The target is a MaoC-like domain-containing protein from Bacillales.

Target sequence: MTYEDFSEGQLFQTPAVFMTKEEIMTFADQYDPQYFHVDEKRADKSHFNDIIASGFHTIGKVWAEFIKLDVLGEDCIGGLGADEIRWKRPVYPKDYLKADIQVTKIAADDQKNRGVVTLYFDVKNQKEKTVLTFFTDVVVAGSREQSN

Starting minibinder sequence: MLLSFEEFEEFFREKAKEVKAELEELESGEGADEEAIYQVKKNLVQFLLALLDLYPKEENKERLAILLDVIEEEIPDFSFMNYIN

Co-folded model of the target and the binder:
């Protein structure tokens, strides 16, 4: 989609995904080795009473499902960042996660044939409870043919 | 001597309402005191964890989910995981 193809208030939804306990621990051993992400015995005795997913792993898992929708596709020039990341609930092994995604802002730059599309992610578990929210800005090409 | 879980949930809801009011006062004052706001939120999470310690750990998944429902209802912008340490 070019930036002109987006509308403020437009909605997308990812398929449901989950992570196995083994998957969670493998990611966290490399990227977030807090004890409740990597050590089953200590996690079982923690307030969580189980291994829980790293918040960063949860972001990556859901982002991958959005990319697979091919909404951005070849017209995505890049990302500018993410804002207001909020981890609201623990994510347990085999919790199903879905993102509800809304276009909240489009900032056109007609001179450069591009726009910045702001996406709001509301990630919910199988009980429809929000586990994660964030905003992200992506730069998207326009529909005009590129000049040489 | 343990409260029933319904009594426990209501007790926590009253605490969450107190914290909501405290946060609103701190955020409405001249120049937001970010450290005070952080500490109020962290204290609520520590209070939640202390309440979980009154019950068998095997029930923590269910009890934590219910207490997080209370937080979501009373303080919807709350990021529980940021204050767990």
């Amino acid at each position: 989609m070019t930036y002109e193809d987006f509308s403020e208030g437009q909605l997308f939804q990812t398929p449901a995904v989950f992570m196995t306990k083994e998957e969670i621990m493998t990611f966290a051993d490399q990227y977030d080795p807090q004890y409740f992400h990597v050590d089953e015995k200590r996690a079982d005795k923690s307030h969580f009473n189980d291994i829980i997913a790293s918040g960063f792993h949860t972001i990556g898992k859901v982002w991958a499902e959005f990319i697979k929708l091919d909404v951005l596709g070849e017209d995505c020039i890049g990302g500018l960042g993410a804002d207001e990341i909020r981890w609201k609930r623990p994510v347990y092994p085999k919790d199903y996660l879905k993102a509800d995604i809304q276009v909240t802002k489009i900032a056109a730059d007609d001179q450069k044939n591009r726009g910045v599309v702001t996406l709001y992610f509301d990630v919910k578990n199988q009980k429809e409870k929000t586990v994660l929210t964030f905003f992200t800005d992506v730069v998207v090409a326009g529909s005009r043919e590129q000049s040489n | 001597m343990l409260l029933s879980f319904e009594e426990f949930e209501e007790f926590f809801r009253e605490k969450a309402k107190e914290v909501k009011a405290e946060l609103e006062e701190l955020e409405s004052g001249e120049g937001a005191d970010e450290e005070a706001i952080y500490q109020v939120k962290k204290n609520l999470v520590q209070f939640l964890l202390a309440l979980l310690d009154l019950y068998p750990k095997e029930e923590n998944k269910e009890r934590l989910a219910i207490l997080l429902d209370v937080i979501e209802e009373e303080i919807p912008d709350f990021s529980f995981m940021n204050y767990i340490n």

Every structure and outcome here is a computer prediction, and no binding has been measured.

Q: The template, meaning the best design so far, is initially the starting minibinder. How does it fare with E9K in helix 1, L49F in helix 2 and L68N in helix 3?

A: The design is about level with the template. Position 9 has no steady target contact with either charge. Like the leucine, F49 rests against target H47 and hydrogen-bonds to it through its backbone. N68 stays against target R89 and adds a backbone hydrogen bond to it. Elsewhere, binder N82 bonds to the backbone of target W87, and binder I84 reaches target F36. Extra contacts do not necessarily make a better design.

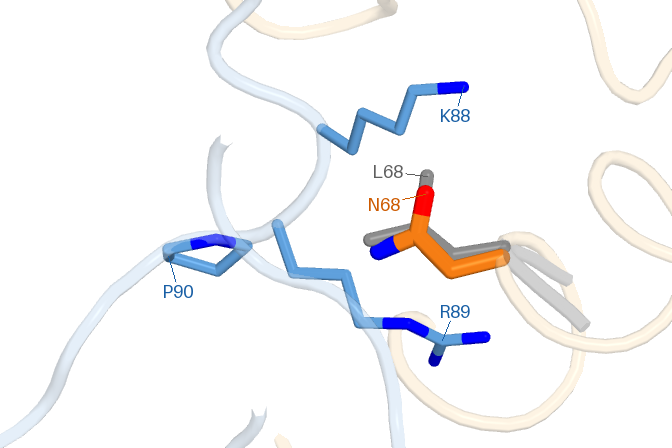
L68N beside target K88, R89 and P90, with the old side chain gray, the new one orange and the target's residues blue. Here and below, any dashes link polar atoms that lie close in one sampled model; some don't hold up in repeat predictions, and the text doesn't count them.

Q: What does F78Y, in the binder's C-terminal loop, do?

A: It makes no appreciable difference. Both aromatic rings only graze target K88, and the added hydroxyl finds no partner on the target. The bond from binder N82 to target W87 appears here too, again without an advantage.

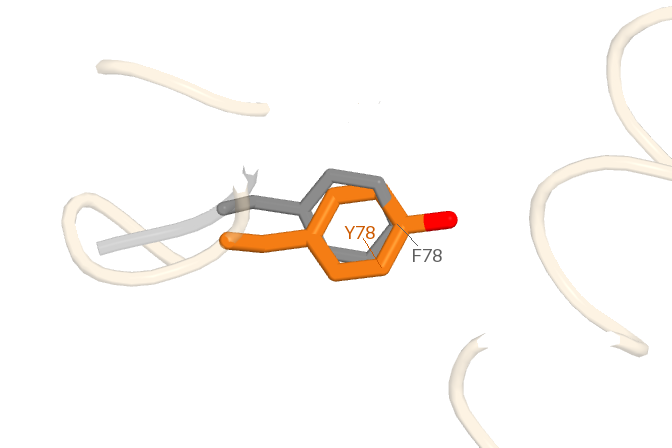
F78Y, with no target residue near enough to be drawn.

Q: How do K61H and E72I in helix 3 fare together with I84L in the C-terminal loop?

A: This design is inferior by the score. Binder K61 lies against target N49, D50 and Y92 and forms a salt bridge with D50, whereas the shorter, mostly neutral histidine keeps only Y92. I72 touches target R89 but cannot replace the glutamate's salt bridge to it. L84 preserves the contact with target F48, while binder M81 loses touch with R89. Removing two charge pairs is a plausible cause, though the substitutions are not tested separately.

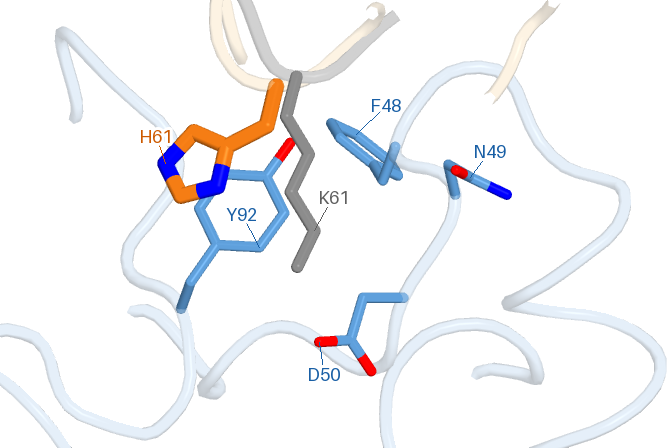
K61H with target F48, N49, D50 and Y92.

Q: What follows from N85Q at the binder's C-terminus?

A: The standing is essentially unchanged. The asparagine only brushes target Q34, and the longer glutamine has no steady contact, so little is at stake. Binder N82 again bonds to the backbone of target W87.

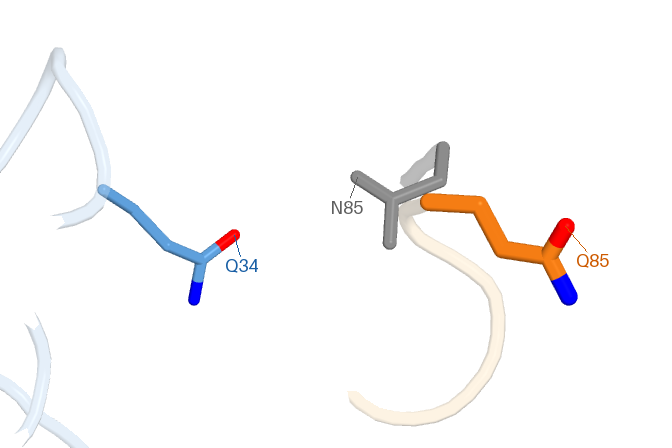
N85Q near target Q34.

Q: And M1G, at the binder's N-terminus?

A: Design and template come out about even. Neither methionine nor glycine makes steady contact with the target, which probably explains why the side chain can go.

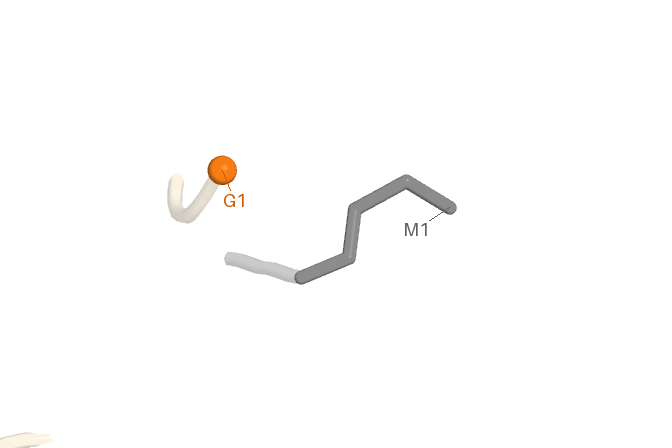
M1G, with no target residue within drawing range.

Q: What happens with D69S in helix 3, plus M81E and N82I in the C-terminal loop?

A: By the score, the result is inferior. Binder D69 forms salt bridges with target R89 and K129, while serine manages only a hydrogen bond to R89. Binder M81 nestles among target F48, W87, R89 and P90 and pairs backbone to backbone with W87. E81 keeps none of this, and I82 loses the asparagine's faint touch on W87.

The pose shifts, with binder P76 and S79 letting go of target K88 and R86, respectively. A carboxylate is probably a poor fit for the largely nonpolar site of M81, but the lost salt bridges could also contribute.

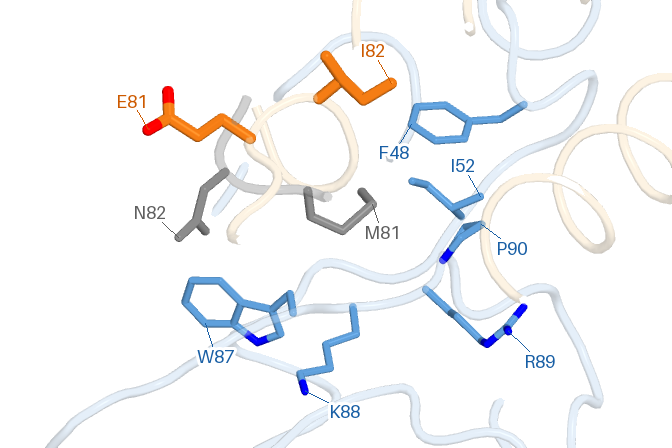
M81E and N82I with target F48, I52, W87, K88, R89 and P90.

Q: How does K61R in helix 3 compare with the template?

A: The two are roughly tied. Arginine stays against target Y92, trades the salt bridge with target D50 for one with target D95, and forms a backbone hydrogen bond to target N49. With two acidic partners within reach, either long, positive side chain seems to serve.

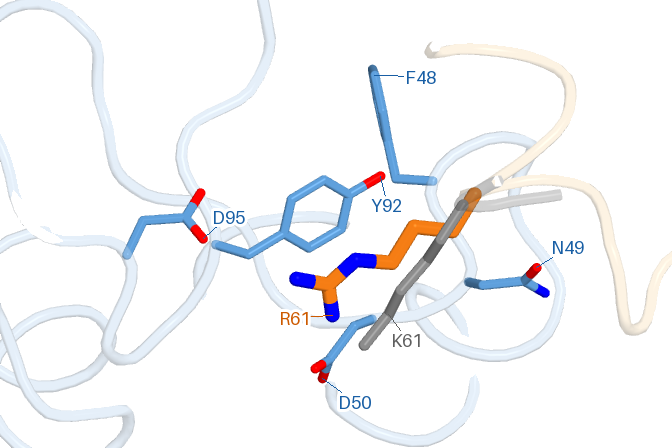
K61R among target F48, N49, D50, Y92 and D95.

Q: What is the effect of A65D in helix 3?

A: The design stays about on a par with the template. Alanine scarcely reaches target R89, whereas aspartate forms salt bridges with target R89 and K127, plus a backbone hydrogen bond to R89. The charge suits this basic patch, and the contacts do not explain why no gain follows.

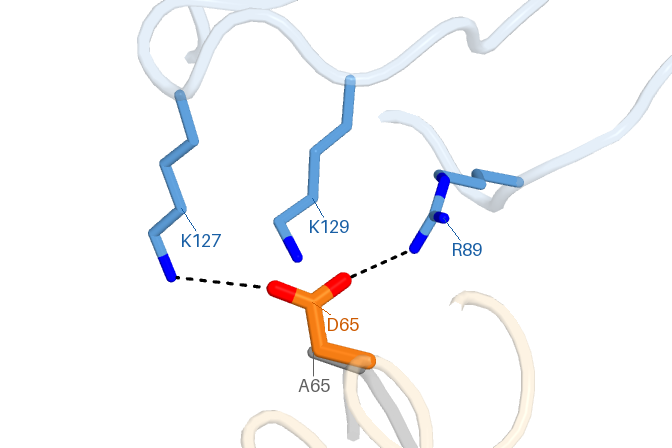
A65D facing target R89, K127 and K129.

Q: What about F78I in the C-terminal loop?

A: No real change results. Isoleucine skims target K88 just as phenylalanine does, although binder M81 loses its contacts with target R89 and P90. Together with the tyrosine result, this suggests that position 78 is peripheral and needs no aromatic ring.

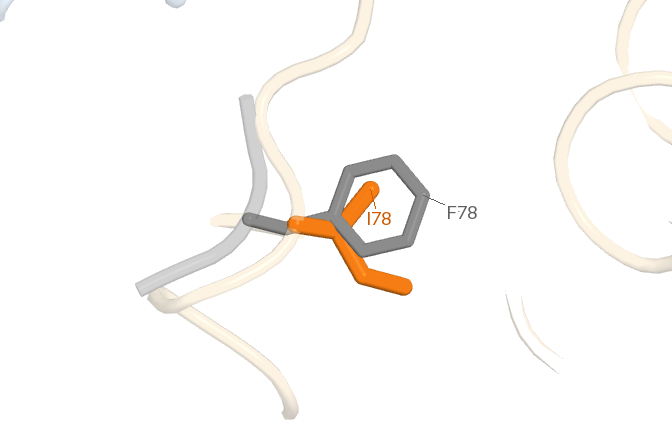
F78I, with no target residue close enough to show.

Q: How does the template respond to D53N in helix 2 with L68Y and E72Q in helix 3?

A: The design is far inferior by the score. No reliable bound arrangement is predicted, so only the old contacts can guide us. Binder D53 hydrogen-bonds to target H47, L68 lies against target R89, and E72 forms a salt bridge with that arginine. Removing two negative charges while adding a bulky ring beside R89 may be too much, but the blame cannot be divided.

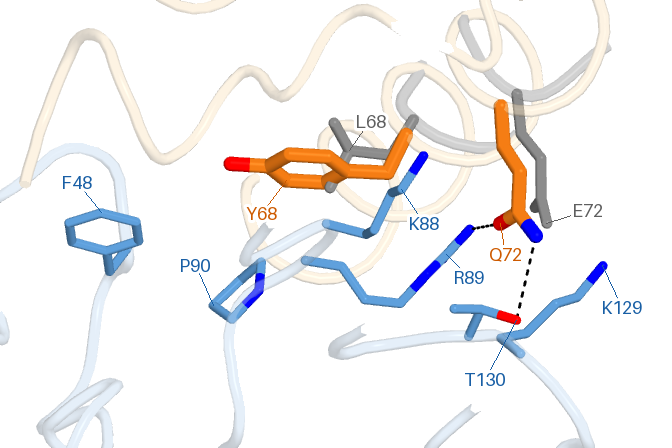
L68Y and E72Q with target F48, K88, R89, P90, K129 and T130.

Q: What comes of D69Q and E72W in helix 3, combined with P76E in the following loop?

A: A large drop leaves this design inferior by the score. Its placement on the target is too uncertain to read. In the template, D69 pairs with target R89 and K129, E72 pairs with R89, and the backbone of P76 bonds to target K88. Neither glutamine nor tryptophan can form those salt bridges, and replacing the rigid proline may also loosen the loop.

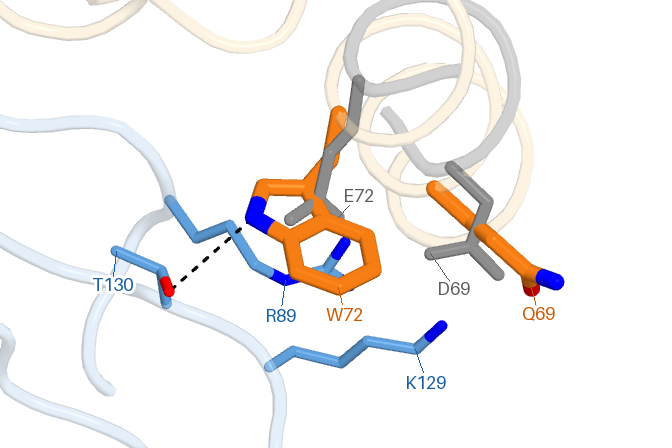
E72W and D69Q near target R89, K129 and T130.

Q: How does K57V in helix 3 fare?

A: It is superior by the score, and the design becomes the template. Binder K57 lies against target K45, placing two positive charges together. Valine keeps that contact and also touches target N49. Relief of repulsion and a compact nonpolar fit are likely reasons for the gain. Binder N82 also bonds to the backbone of target W87, but that bond has appeared before without benefit.

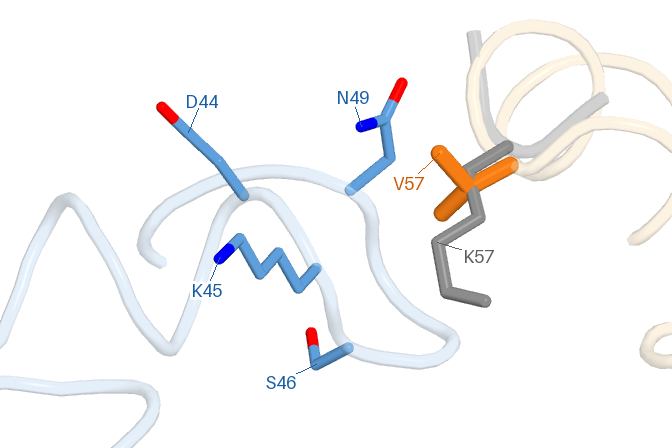
K57V beside target D44, K45, S46 and N49.

Q: With V57 in place, what do K61R and L68A in helix 3 and M81S in the C-terminal loop do?

A: They leave the design inferior by the score. R61 again keeps target Y92 and swaps target D50 for D95. A68 still touches target R89 but lacks the backbone hydrogen bond that L68 makes in this template. S81 bonds to the backbone of target W87, yet gives up the methionine's packing against target F48 and W87 through P90.

Binder L64 also loses target P90, and binder N82 loses its bonds to target I85 and W87. Since K61R alone is neutral on the earlier template, suspicion falls on the two shortened side chains.

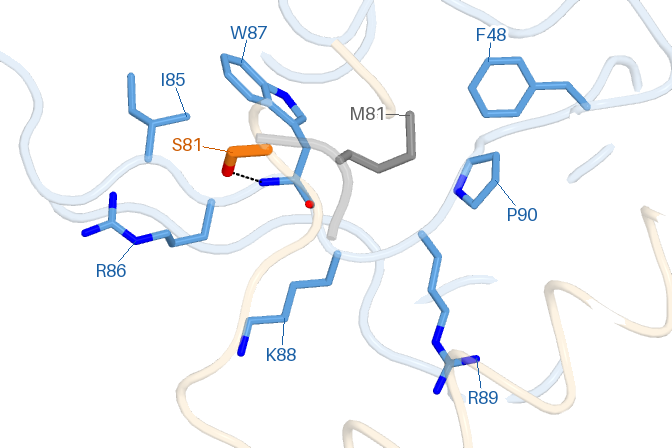
M81S with target F48, I85, R86, W87, K88, R89 and P90.

Q: How does the C-terminal substitution N85Q behave on this template?

A: Once again, the outcome hardly moves. Both amides make only glancing contact with target Q34 and F36, so the extra methylene appears to offer nothing.

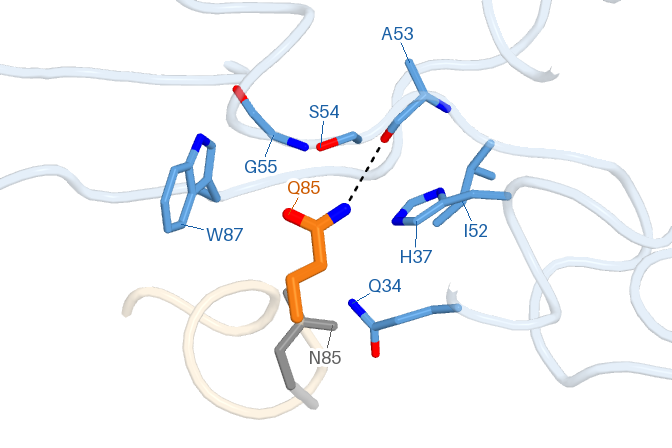
N85Q with surrounding target residues, including Q34, H37, I52 and W87.

Q: What results from K61G and L64K in helix 3 together with M81F in the C-terminal loop?

A: The score marks this design as inferior by a wide margin. The prediction settles on no trustworthy complex. Glycine removes the side chain that pairs with target D50 and may weaken the helix. Lysine puts a charge where binder L64 meets nonpolar target F48 and P90. Phenylalanine, though hydrophobic, may be too rigid for the neighboring site that flexible M81 fills. Any of these could be responsible.

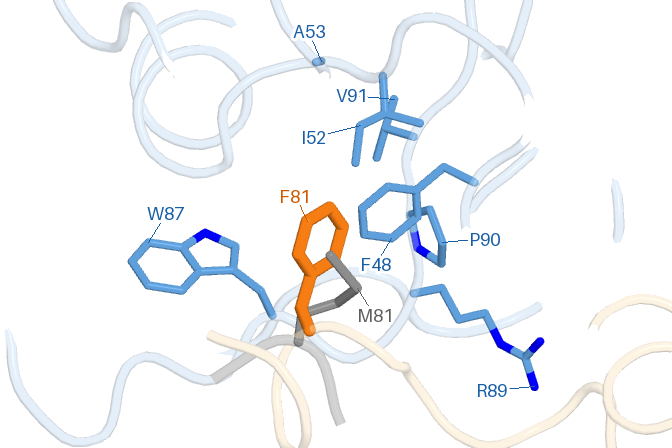
M81F among target F48, I52, A53, W87, R89, P90 and V91.

Q: How about L49T in helix 2 with N60D and K61F in helix 3?

A: This combination is greatly inferior by the score. It yields no dependable binding pose. In the template, L49 and N60 both touch target H47, with N60 hydrogen-bonding to its backbone, while K61 pairs with target D50. Threonine offers less nonpolar surface, aspartate lacks the amide's hydrogen-bond donor, and phenylalanine has no charge. Together they may undo the grip on this target loop.

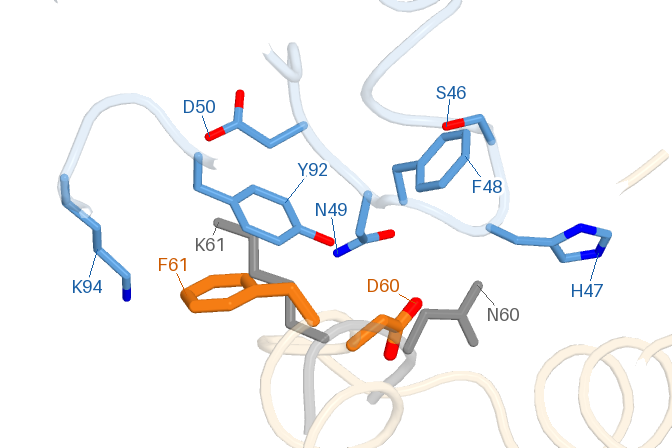
K61F and N60D with target S46, H47, F48, N49, D50, Y92 and K94.

Q: What happens with F11K in helix 1, L49F in helix 2 and A65D in helix 3?

A: The design proves superior by the score and takes over as the template. Position 11 has no steady target contact before or after. F49 rests on target H47, without the leucine's backbone hydrogen bond. Where alanine barely reaches target R89, D65 forms salt bridges with target R89, K127 and K129, plus a backbone hydrogen bond to R89.

Binder E72 switches from target R89 to K88, and binder D77 and S79 gain hydrogen bonds to target R86 and W87, respectively. Binder V57 loses target K45, and binder M81 loses K88. The new charge network is an appealing explanation, but A65D alone is neutral on the starting design, so no single substitution can take the credit.

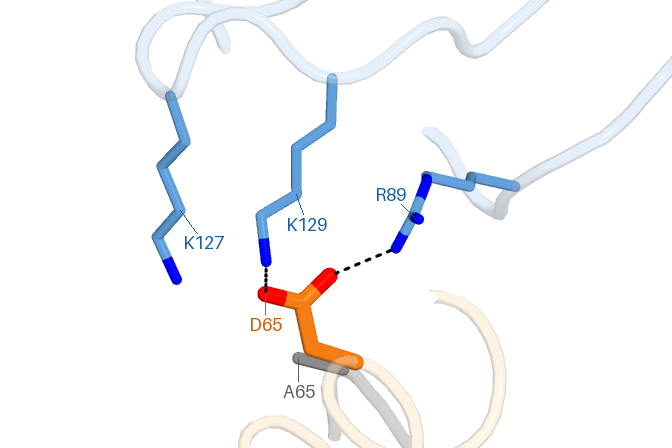
A65D alongside target R89, K127 and K129.

Q: On this template, what do E10A in helix 1, L68I in helix 3 and D77S in the C-terminal loop bring?

A: The outcome is inferior by the score. Position 10 makes no steady target contact either way, and I68 lies against target R89 as leucine does. S77 only grazes target R86, losing the backbone hydrogen bond that D77 makes. Binder E72 and M81 gain packing on target K88, but binder S79 and F80 lose their bonds to target W87, and binder N85 leaves target F36. A looser loop may explain the decline, though its cause is not isolated.

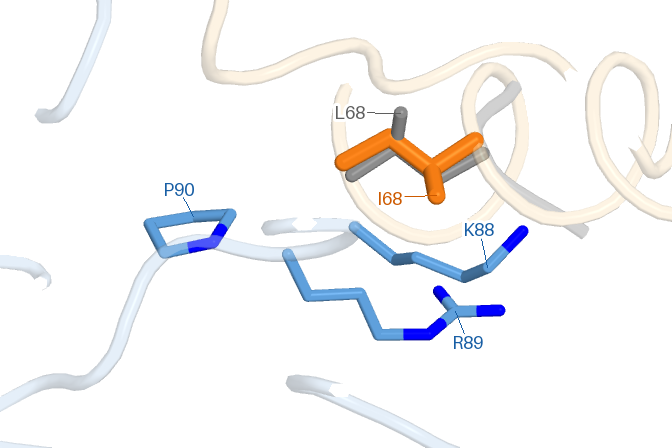
L68I next to target K88, R89 and P90.

Q: Which design is best overall?

A: It is the one carrying K57V, F11K, L49F and A65D. It is far superior to the start by the score, and its interface is predicted with confidence.

Final sequence: MLLSFEEFEEKFREKAKEVKAELEELESGEGADEEAIYQVKKNLVQFLFALLDLYPVEENKERLDILLDVIEEEIPDFSFMNYIN

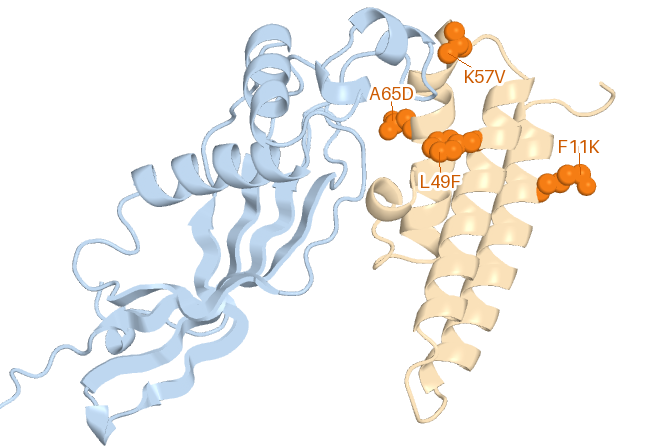
The final complex, with the target pale blue, the binder pale orange and the side chains that differ from the start as orange spheres.

Q: What does this target want from a binder?

A: The predictions favor a hydrophobic center, with binder L64, M81 and I84 gathered around target F48 and the flexible methionine also reaching target W87 and P90. Beside it, target H47 is held by leucine or phenylalanine at binder position 49, by L52, and by hydrogen bonds from D53 and N60. Valine is preferred to lysine at binder position 57, the only gain traced to one substitution. Position 61 suits lysine or arginine, which can lie on target Y92 and reach target D50 or D95.

The target's basic patch of K88, R89, K127 and K129 is best met by acidic residues at binder positions 65, 69 and 72, with L68 against R89. Binder residues 76 to 81 follow target R86 through K88, largely by backbone hydrogen bonds. Positions 1, 78 and 85 tolerate the substitutions tried.

The predictions argue against neutralizing binder D69 or E72, removing the positive charge at 61, replacing M81, or putting a charge at 64. These warnings all come from combined substitutions, so each is less certain on its own.